Target, a helix-turn-helix domain protein from unclassified Chloroflexota (possibly one domain of the full protein): MPQSMASDTSSKAHTPPSLDLYTVAETAAILSVSQKSVFAWIKEGLLPAIRIGPGQKLIRVRRKDLEEFIARQQFPAPNSRPK

Starting binder, a 126-residue nanobody (VHH): QVQLVESGGGLVQAGGSLRLSCAVSGRIPSNSAMGWFRQAPGKEREFVATIPWAGDKTLYADSVKGRFTISRDTAKNMVFLQMNSLKIEDTALYYCAVLRLATDPRTGKPRLYAYWGQGTQVTVSS

Folding the sequences together gives this model.
């Protein structure tokens, strides 16, 4: 059984990237929507997301992608123009 | 029928402060979020900050983090942006927005829609 040999991280000079990653739950809270809505937008490709961690099971939303998603929202579709 | 009216913009020296207000007419559902955005001449509209109407998980752009604070008063249907330590690059037309979840009636899928105000000008001089 491999016991992980030590991570002697005290000698490393590099910091982890400060990416401001949000969980699906945090994203839902920021937008005041359900997690189901956030998952749906990720599945539809409307909200970019990344997978991290062991087995790539953790879904995260980058802050800049969330900001862009918010900034692109518009009034309802143009087919409602008056006739 | 949501209408948004921003106020509080003006001319201010670098290092100064301004407080923007946004009055929203009509009822704001609890599943809404409020936001501030800005657009300088010749640039794309830039995200500034959001706050959920019924929560406290805020989001700020890196360029304003630590200097600007978004808040809301749900009883008065108002949203605010306190801007401190203003810089010349903060000069822009500032927009308030309401983000609302709604069902697209053609697809049945949830979508986020935005209702924008007309903006208030903030000009920061050296």

The site spans two stretches of the target. In the first, the binder's CDR1 and CDR2 meet target I30, L31 and S32, while CDR3 reaches V33, W41 and E44. In the second, the framework and CDR2 cover the target helix around I70, and CDR3 runs along the following loop, from Q73 to P76. Numbering is sequential along each chain and follows no antibody scheme. All structures and outcomes here are computed, and none has been confirmed by experiment.

The first mutant introduces K57I, L99N and P110H into the binder. In the starting design, K57 of CDR2 lies against target E26, A29 and I30, while in CDR3, L99 touches target I70 and P110 makes a backbone hydrogen bond to target W41. Predicted affinity decreases. I57 retains only target I30, N99 meets target Q73 instead of I70, and H110 preserves the hydrogen bond. Poorer nonpolar packing at 57 or 99 is a plausible cause.

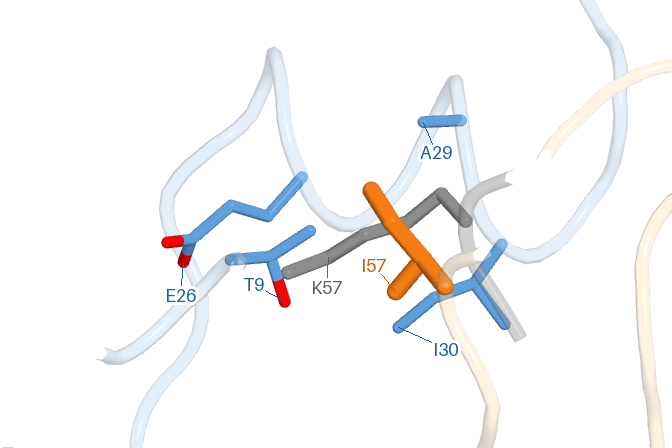
K57I near target E26, A29 and I30, with the old side chain in gray, the new one in orange and target residues in blue. In every panel, a dashed line is a polar contact in that particular model; the text counts only contacts that most of the models share.

N31Y, K57Y and L112F are also made on the starting design. N31 only grazes target S32, K57 rests beside target I30, and L112 of CDR3 sits against target W41 and Q73. Predicted binding is reduced. The tyrosines keep the old contacts, and F112 adds target L31, V33 and F69. The interface looks fuller, so the contacts do not explain the decline.

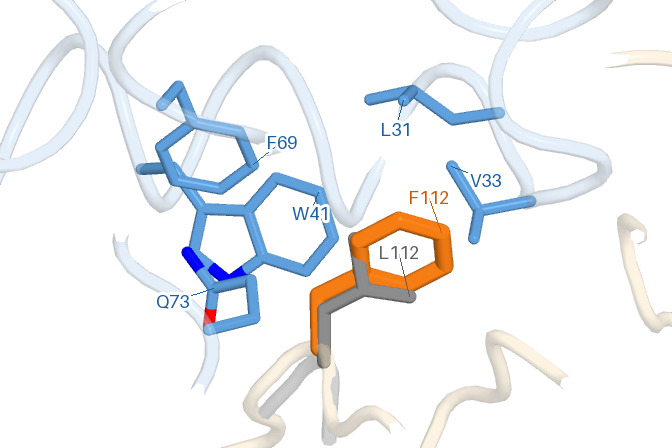
L112F among target L31, V33, W41, F69 and Q73.

The next mutant combines N31I, L59E and K109R. N31 and K109 merely brush target S32 and E44, respectively, whereas L59 of CDR2 nestles among target Y22, I30, R63 and L66. Predicted affinity is far lower, and the binder can no longer be placed reliably. L59E is the likeliest cause, since burying a carboxylate among mostly nonpolar side chains is costly.

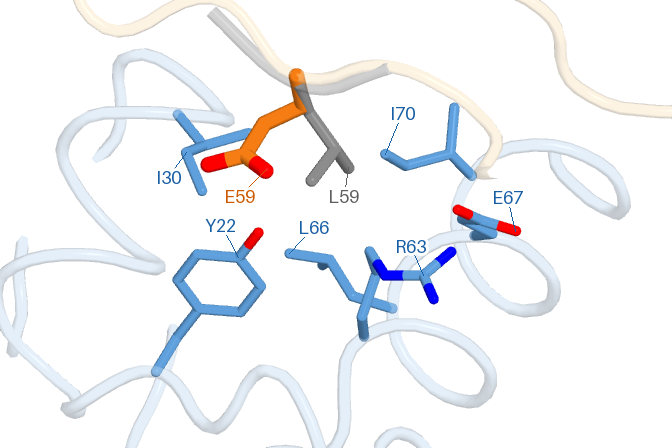
L59E, overlaid on the earlier pose, with target Y22, I30, R63 and L66.

T50D and R111Q replace a threonine that touches target I70 and an arginine that forms a salt bridge with target E44 and leans on L46. The pair is predicted to be severely damaging, and no dependable pose emerges. Aspartate would put a charge against a hydrophobic side chain, and glutamine cannot form the salt bridge, so either could be responsible.

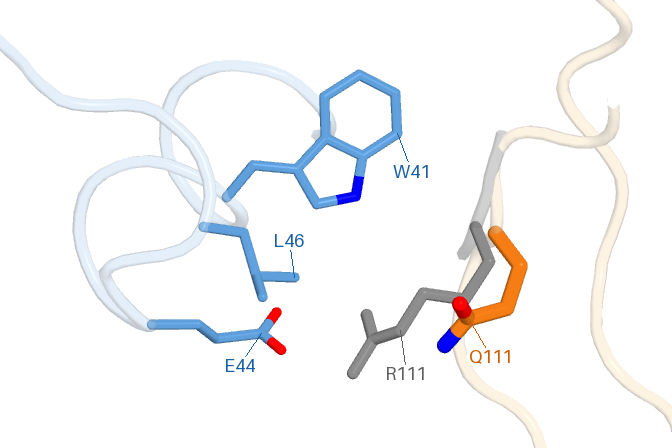
R111Q, overlaid on the earlier pose, with target W41, E44 and L46.

Another mutant carries S32T, L59R and A114G. Binder S32 makes a backbone hydrogen bond to target S32, L59 occupies its largely nonpolar patch, and A114 touches target Q73 and Q74 while pairing with the backbone of Q74 and F75. Predicted affinity is lower than for the starting design. T32 has no stable contact, R59 reaches only target I30, and G114 keeps just the backbone bond to target F75. Position 59 may dislike a charge of either sign, although all three positions lose contacts.

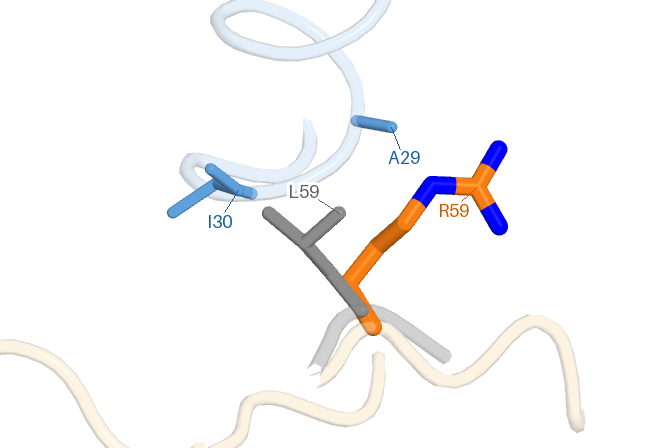
L59R near target A29 and I30, with the old binder overlaid on the new pose.

Within CDR3, R111W and Y113I alter the arginine paired with target E44 and the tyrosine resting on target P76. Together they are predicted to be damaging. W111 leaves target E44 and L46 for Q74, which I113 only skims. Losing the salt bridge probably contributes, as may losing the packing between the tyrosine and proline rings.

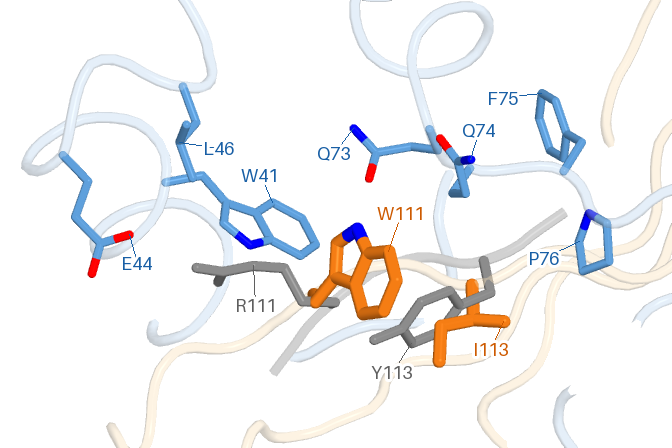
R111W and Y113I with target E44, L46, Q74 and P76.

L99F and L112H put rings in place of two leucines, the first touching target I70 and the second target W41 and Q73. Predicted affinity decreases. The binder shifts, both new side chains meet target F75, and H112 hydrogen-bonds to the backbone of target Q73. These gains apparently do not make up for the leucines' hydrophobic contacts with target I70 and W41.

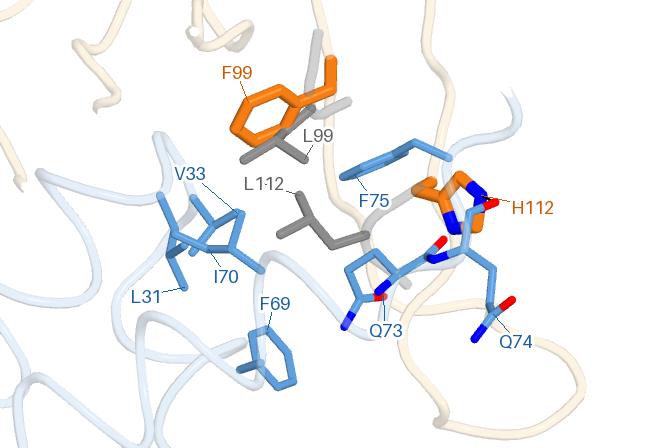
L112H and L99F with target F69, I70, Q73 and F75.

A33I and P110H are tried next, again on the starting design. A33 of CDR1 touches target L31, and P110 has its backbone hydrogen bond to target W41. Predicted affinity increases, and this mutant becomes the best design so far. I33 covers target L31 and S32, H110 keeps the bond, and binder K109 gains a salt bridge with target E44, though a few contacts elsewhere lapse. The larger side chain at 33 plausibly fills space that alanine leaves open, but neither substitution is tested alone.

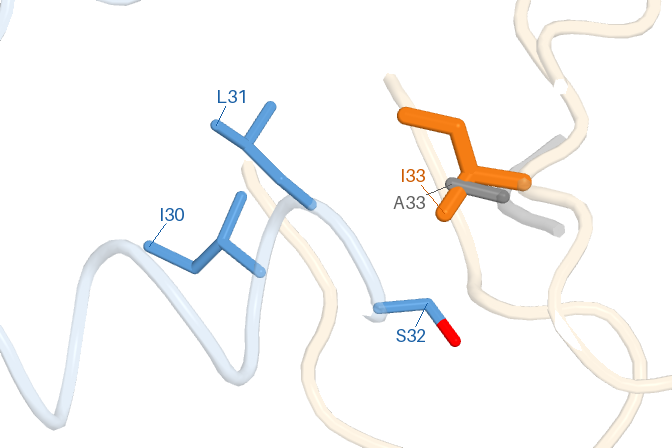
A33I beside target I30, L31 and S32.

With A33I and P110H carried forward, L99N and R100P are added. L99 now touches target I70 and Q73, while R100 has no lasting contact with the target. Predicted binding is sharply reduced, leaving no trustworthy pose. Asparagine removes a hydrophobic side chain, and proline restricts the backbone, so either might disturb how CDR3 is presented.

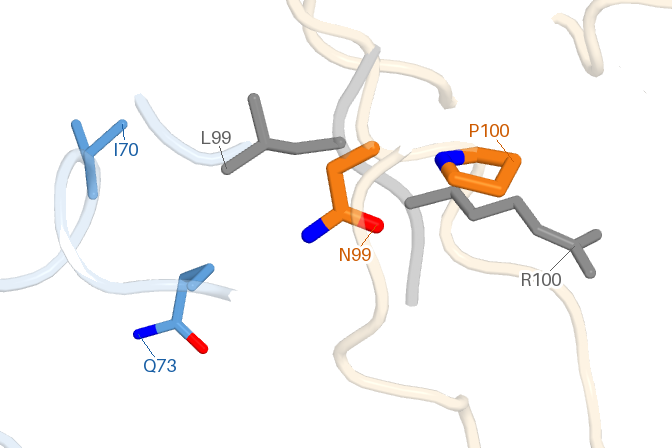
L99N and R100P, overlaid on the earlier pose, with target I70 and Q73.

R106K and L112Y change an arginine with no stable target partner and a leucine that now meets target L31, W41 and Q73. The substitutions are predicted to be tolerated, with about the same outcome as the best design so far, and are not kept. Y112 lies against target W41, F69 and Q73 and hydrogen-bonds to the backbone of L31. Binder F37 and L99 lose target I70, so gains and losses may cancel.

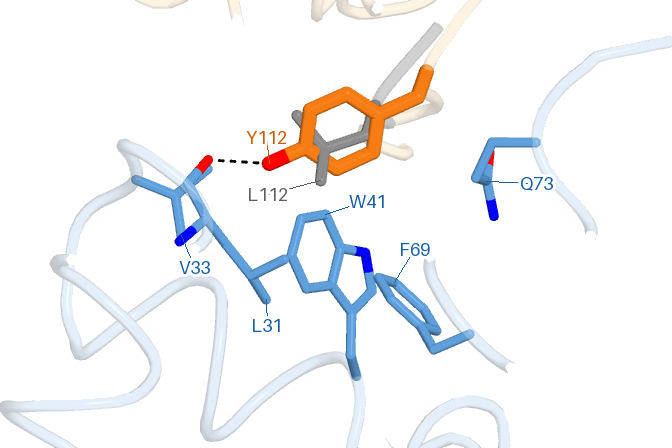
L112Y among target L31, W41, F69 and Q73.

The following mutant has I33V, L112P and Y113F. Beforehand, I33 covers target L31 and S32, L112 meets target L31, W41 and Q73, and Y113 rests on target F75 and P76. Predicted affinity is lower. V33 keeps both partners, P112 trades target L31 for F69, and F113 loses target F75. That loss, or a proline constraining CDR3 where it approaches the target loop, could account for the result.

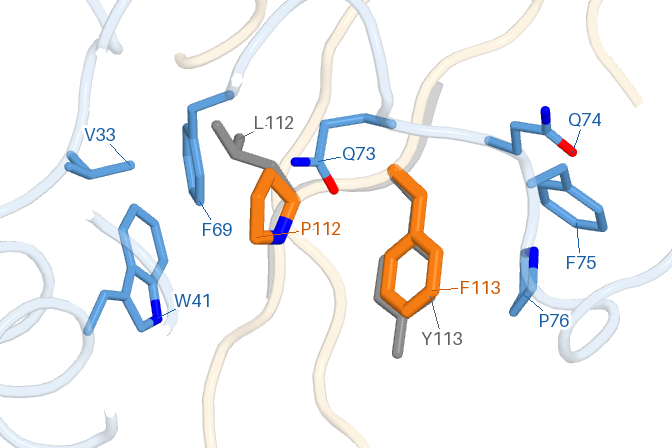
L112P and Y113F with target W41, F69, Q73, F75 and P76.

L99I, L101P and Y113V all fall in CDR3. L99 touches target I70 and Q73, L101 target V33 and W41, and Y113 target F75 and P76. Predicted binding is improved, and all three join A33I and P110H in the best design so far. The new residues themselves touch less: I99 grazes target I70, P101 keeps target V33, and V113 keeps target F75. However, the pose shifts, bringing binder D104 onto target F75, L59 back onto target R63, and H110 into a hydrogen bond with target S37. Some contacts disappear, including the salt bridge from binder K109. The benefit may come from reseating the loop as a whole and cannot be assigned to one substitution.

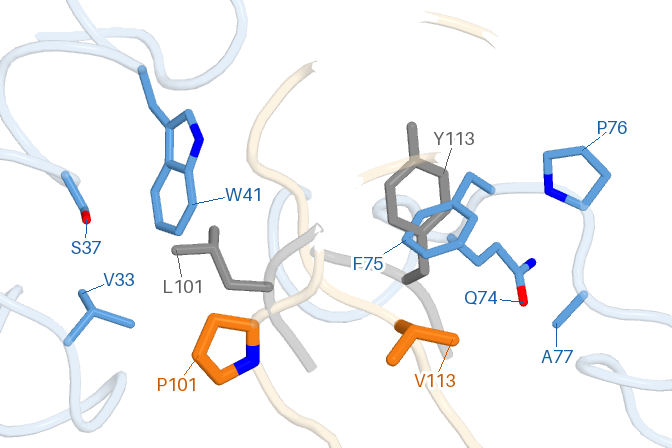
Y113V and L101P with target V33, S37, W41 and F75.

On this new background, K57I and I99N replace the lysine lying against target A29 and I30 and the isoleucine at the edge of target I70. Predicted affinity decreases steeply, and the complex cannot be modelled with confidence. The same two residues appear in the first mutant, suggesting that at least one is a poor fit in both settings.

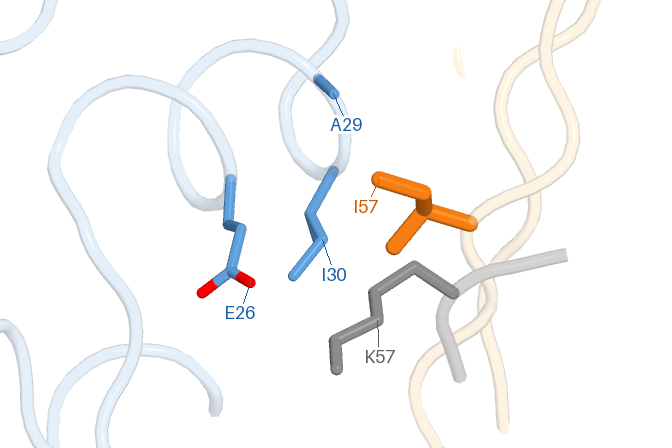
K57I beside target E26, A29 and I30.

I99N is then paired with T103V. The old residues make only glancing contact, I99 with target I70 and T103 with target F75. This mutant is predicted to be strongly damaging. In a shifted pose, N99 touches target Q74 and F75 and hydrogen-bonds to the Q74 backbone, while V103 has no stable partner. Binder L59 loses target Y22 and R63, and D104 loses target F75. The new polar contact may come at the expense of packing elsewhere.

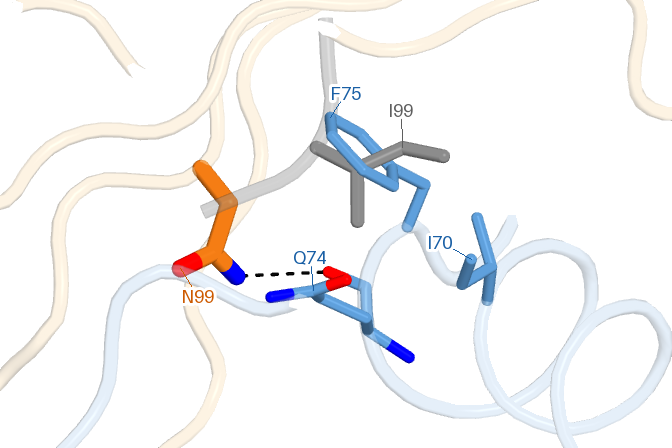
I99N with target I70, Q74 and F75.

P29S, I99N and R106Y combine a change beside target I70, at binder position 99, with two at positions lacking steady target contact. Predicted binding is reduced. S29 and Y106 remain unengaged, and N99 again bonds to the backbone of target Q74 as the binder shifts. Binder I33, F37 and A97 gather around target F75, but L59 loses its packing and D62 its salt bridge with target R63. The recurrence suggests that asparagine encourages a less favorable seating.

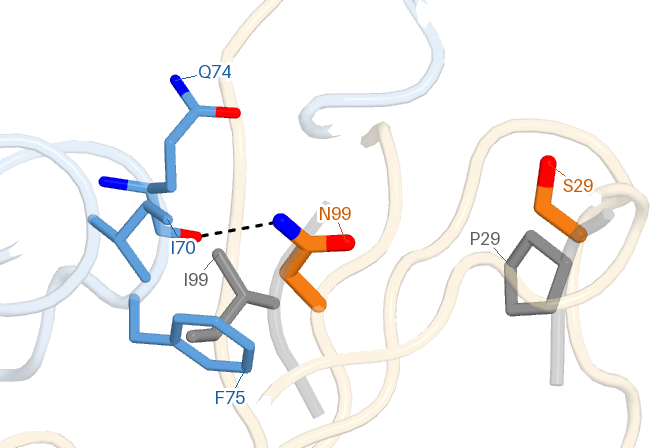
I99N and P29S with target I70, Q74 and F75.

I99N and P101L alter the isoleucine that skims target I70 and return the proline on target V33 to its original leucine. Predicted affinity is much lower, with no reliable pose to inspect. Since L101 is compatible with a defined pose in earlier designs, suspicion falls on N99, although the altered loop may also depend on its proline.

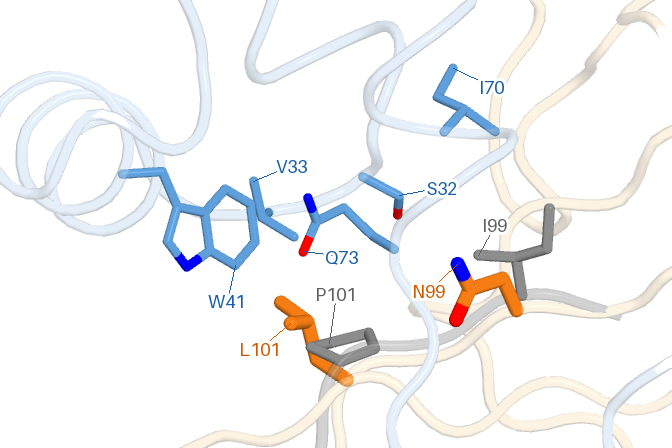
P101L and I99N, overlaid on the earlier pose, with target V33, W41, I70 and Q73.

K57M, T58A and D104K span CDR2 and CDR3. K57 touches target A29 and I30, T58 has no persistent target contact, and D104 lies against target F75. Predicted affinity decreases relative to the best design so far. The pose moves, M57 meets target E26 and I30, and neither A58 nor K104 holds a target contact. Binder R111 also loses target F75, so thinner packing around that ring is a possible reason.

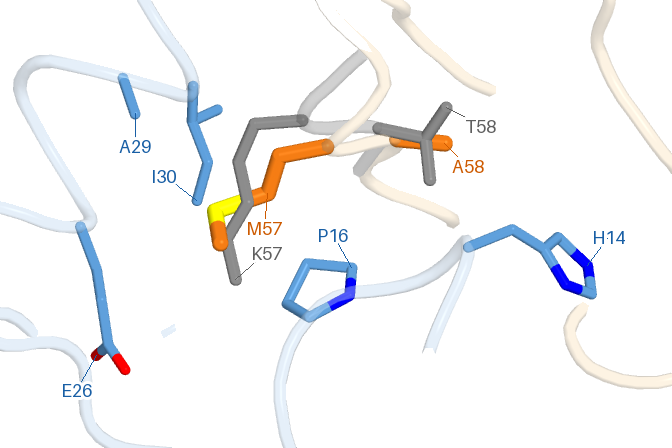
K57M and T58A near target E26, A29 and I30.

The best design overall carries A33I, L99I, L101P, P110H and Y113V. Its predicted affinity is far higher than that of the starting design, and its interface is modelled with moderate confidence.

Final sequence: QVQLVESGGGLVQAGGSLRLSCAVSGRIPSNSIMGWFRQAPGKEREFVATIPWAGDKTLYADSVKGRFTISRDTAKNMVFLQMNSLKIEDTALYYCAVIRPATDPRTGKHRLVAYWGQGTQVTVSS

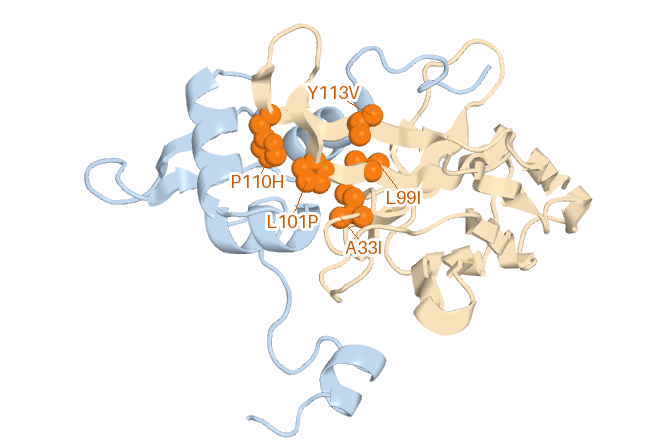
The final complex, with the target in pale blue, the binder in pale orange and side chains that differ from the start as orange spheres.

Against this target, the predictions favor uncharged, mostly hydrophobic side chains over the nonpolar helical surfaces. Binder L59 sits among target Y22, I30 and L66, binder F37, F47 and T50 cover the area around target I70 and A71, and isoleucine at binder position 33 lies on target L31. Salt bridges from binder D62, R111 and E44 to target R63, E44 and R72, respectively, complement this packing.

In CDR3, the favored combination has an aliphatic residue at 99, proline at 101 against target V33, histidine at 110 by target S37 and W41, and valine at 113, which joins binder D104, P105 and R111 around target F75. Leucine suits position 112 beside target W41 and F69, and tyrosine appears tolerated.

The predictions disfavor a charge at binder position 59, aspartate at 50, replacement of K57 or R111 and, most consistently, asparagine at 99, even where it adds a hydrogen bond. Every mutant carries several substitutions, so each of these preferences is inferred from combinations.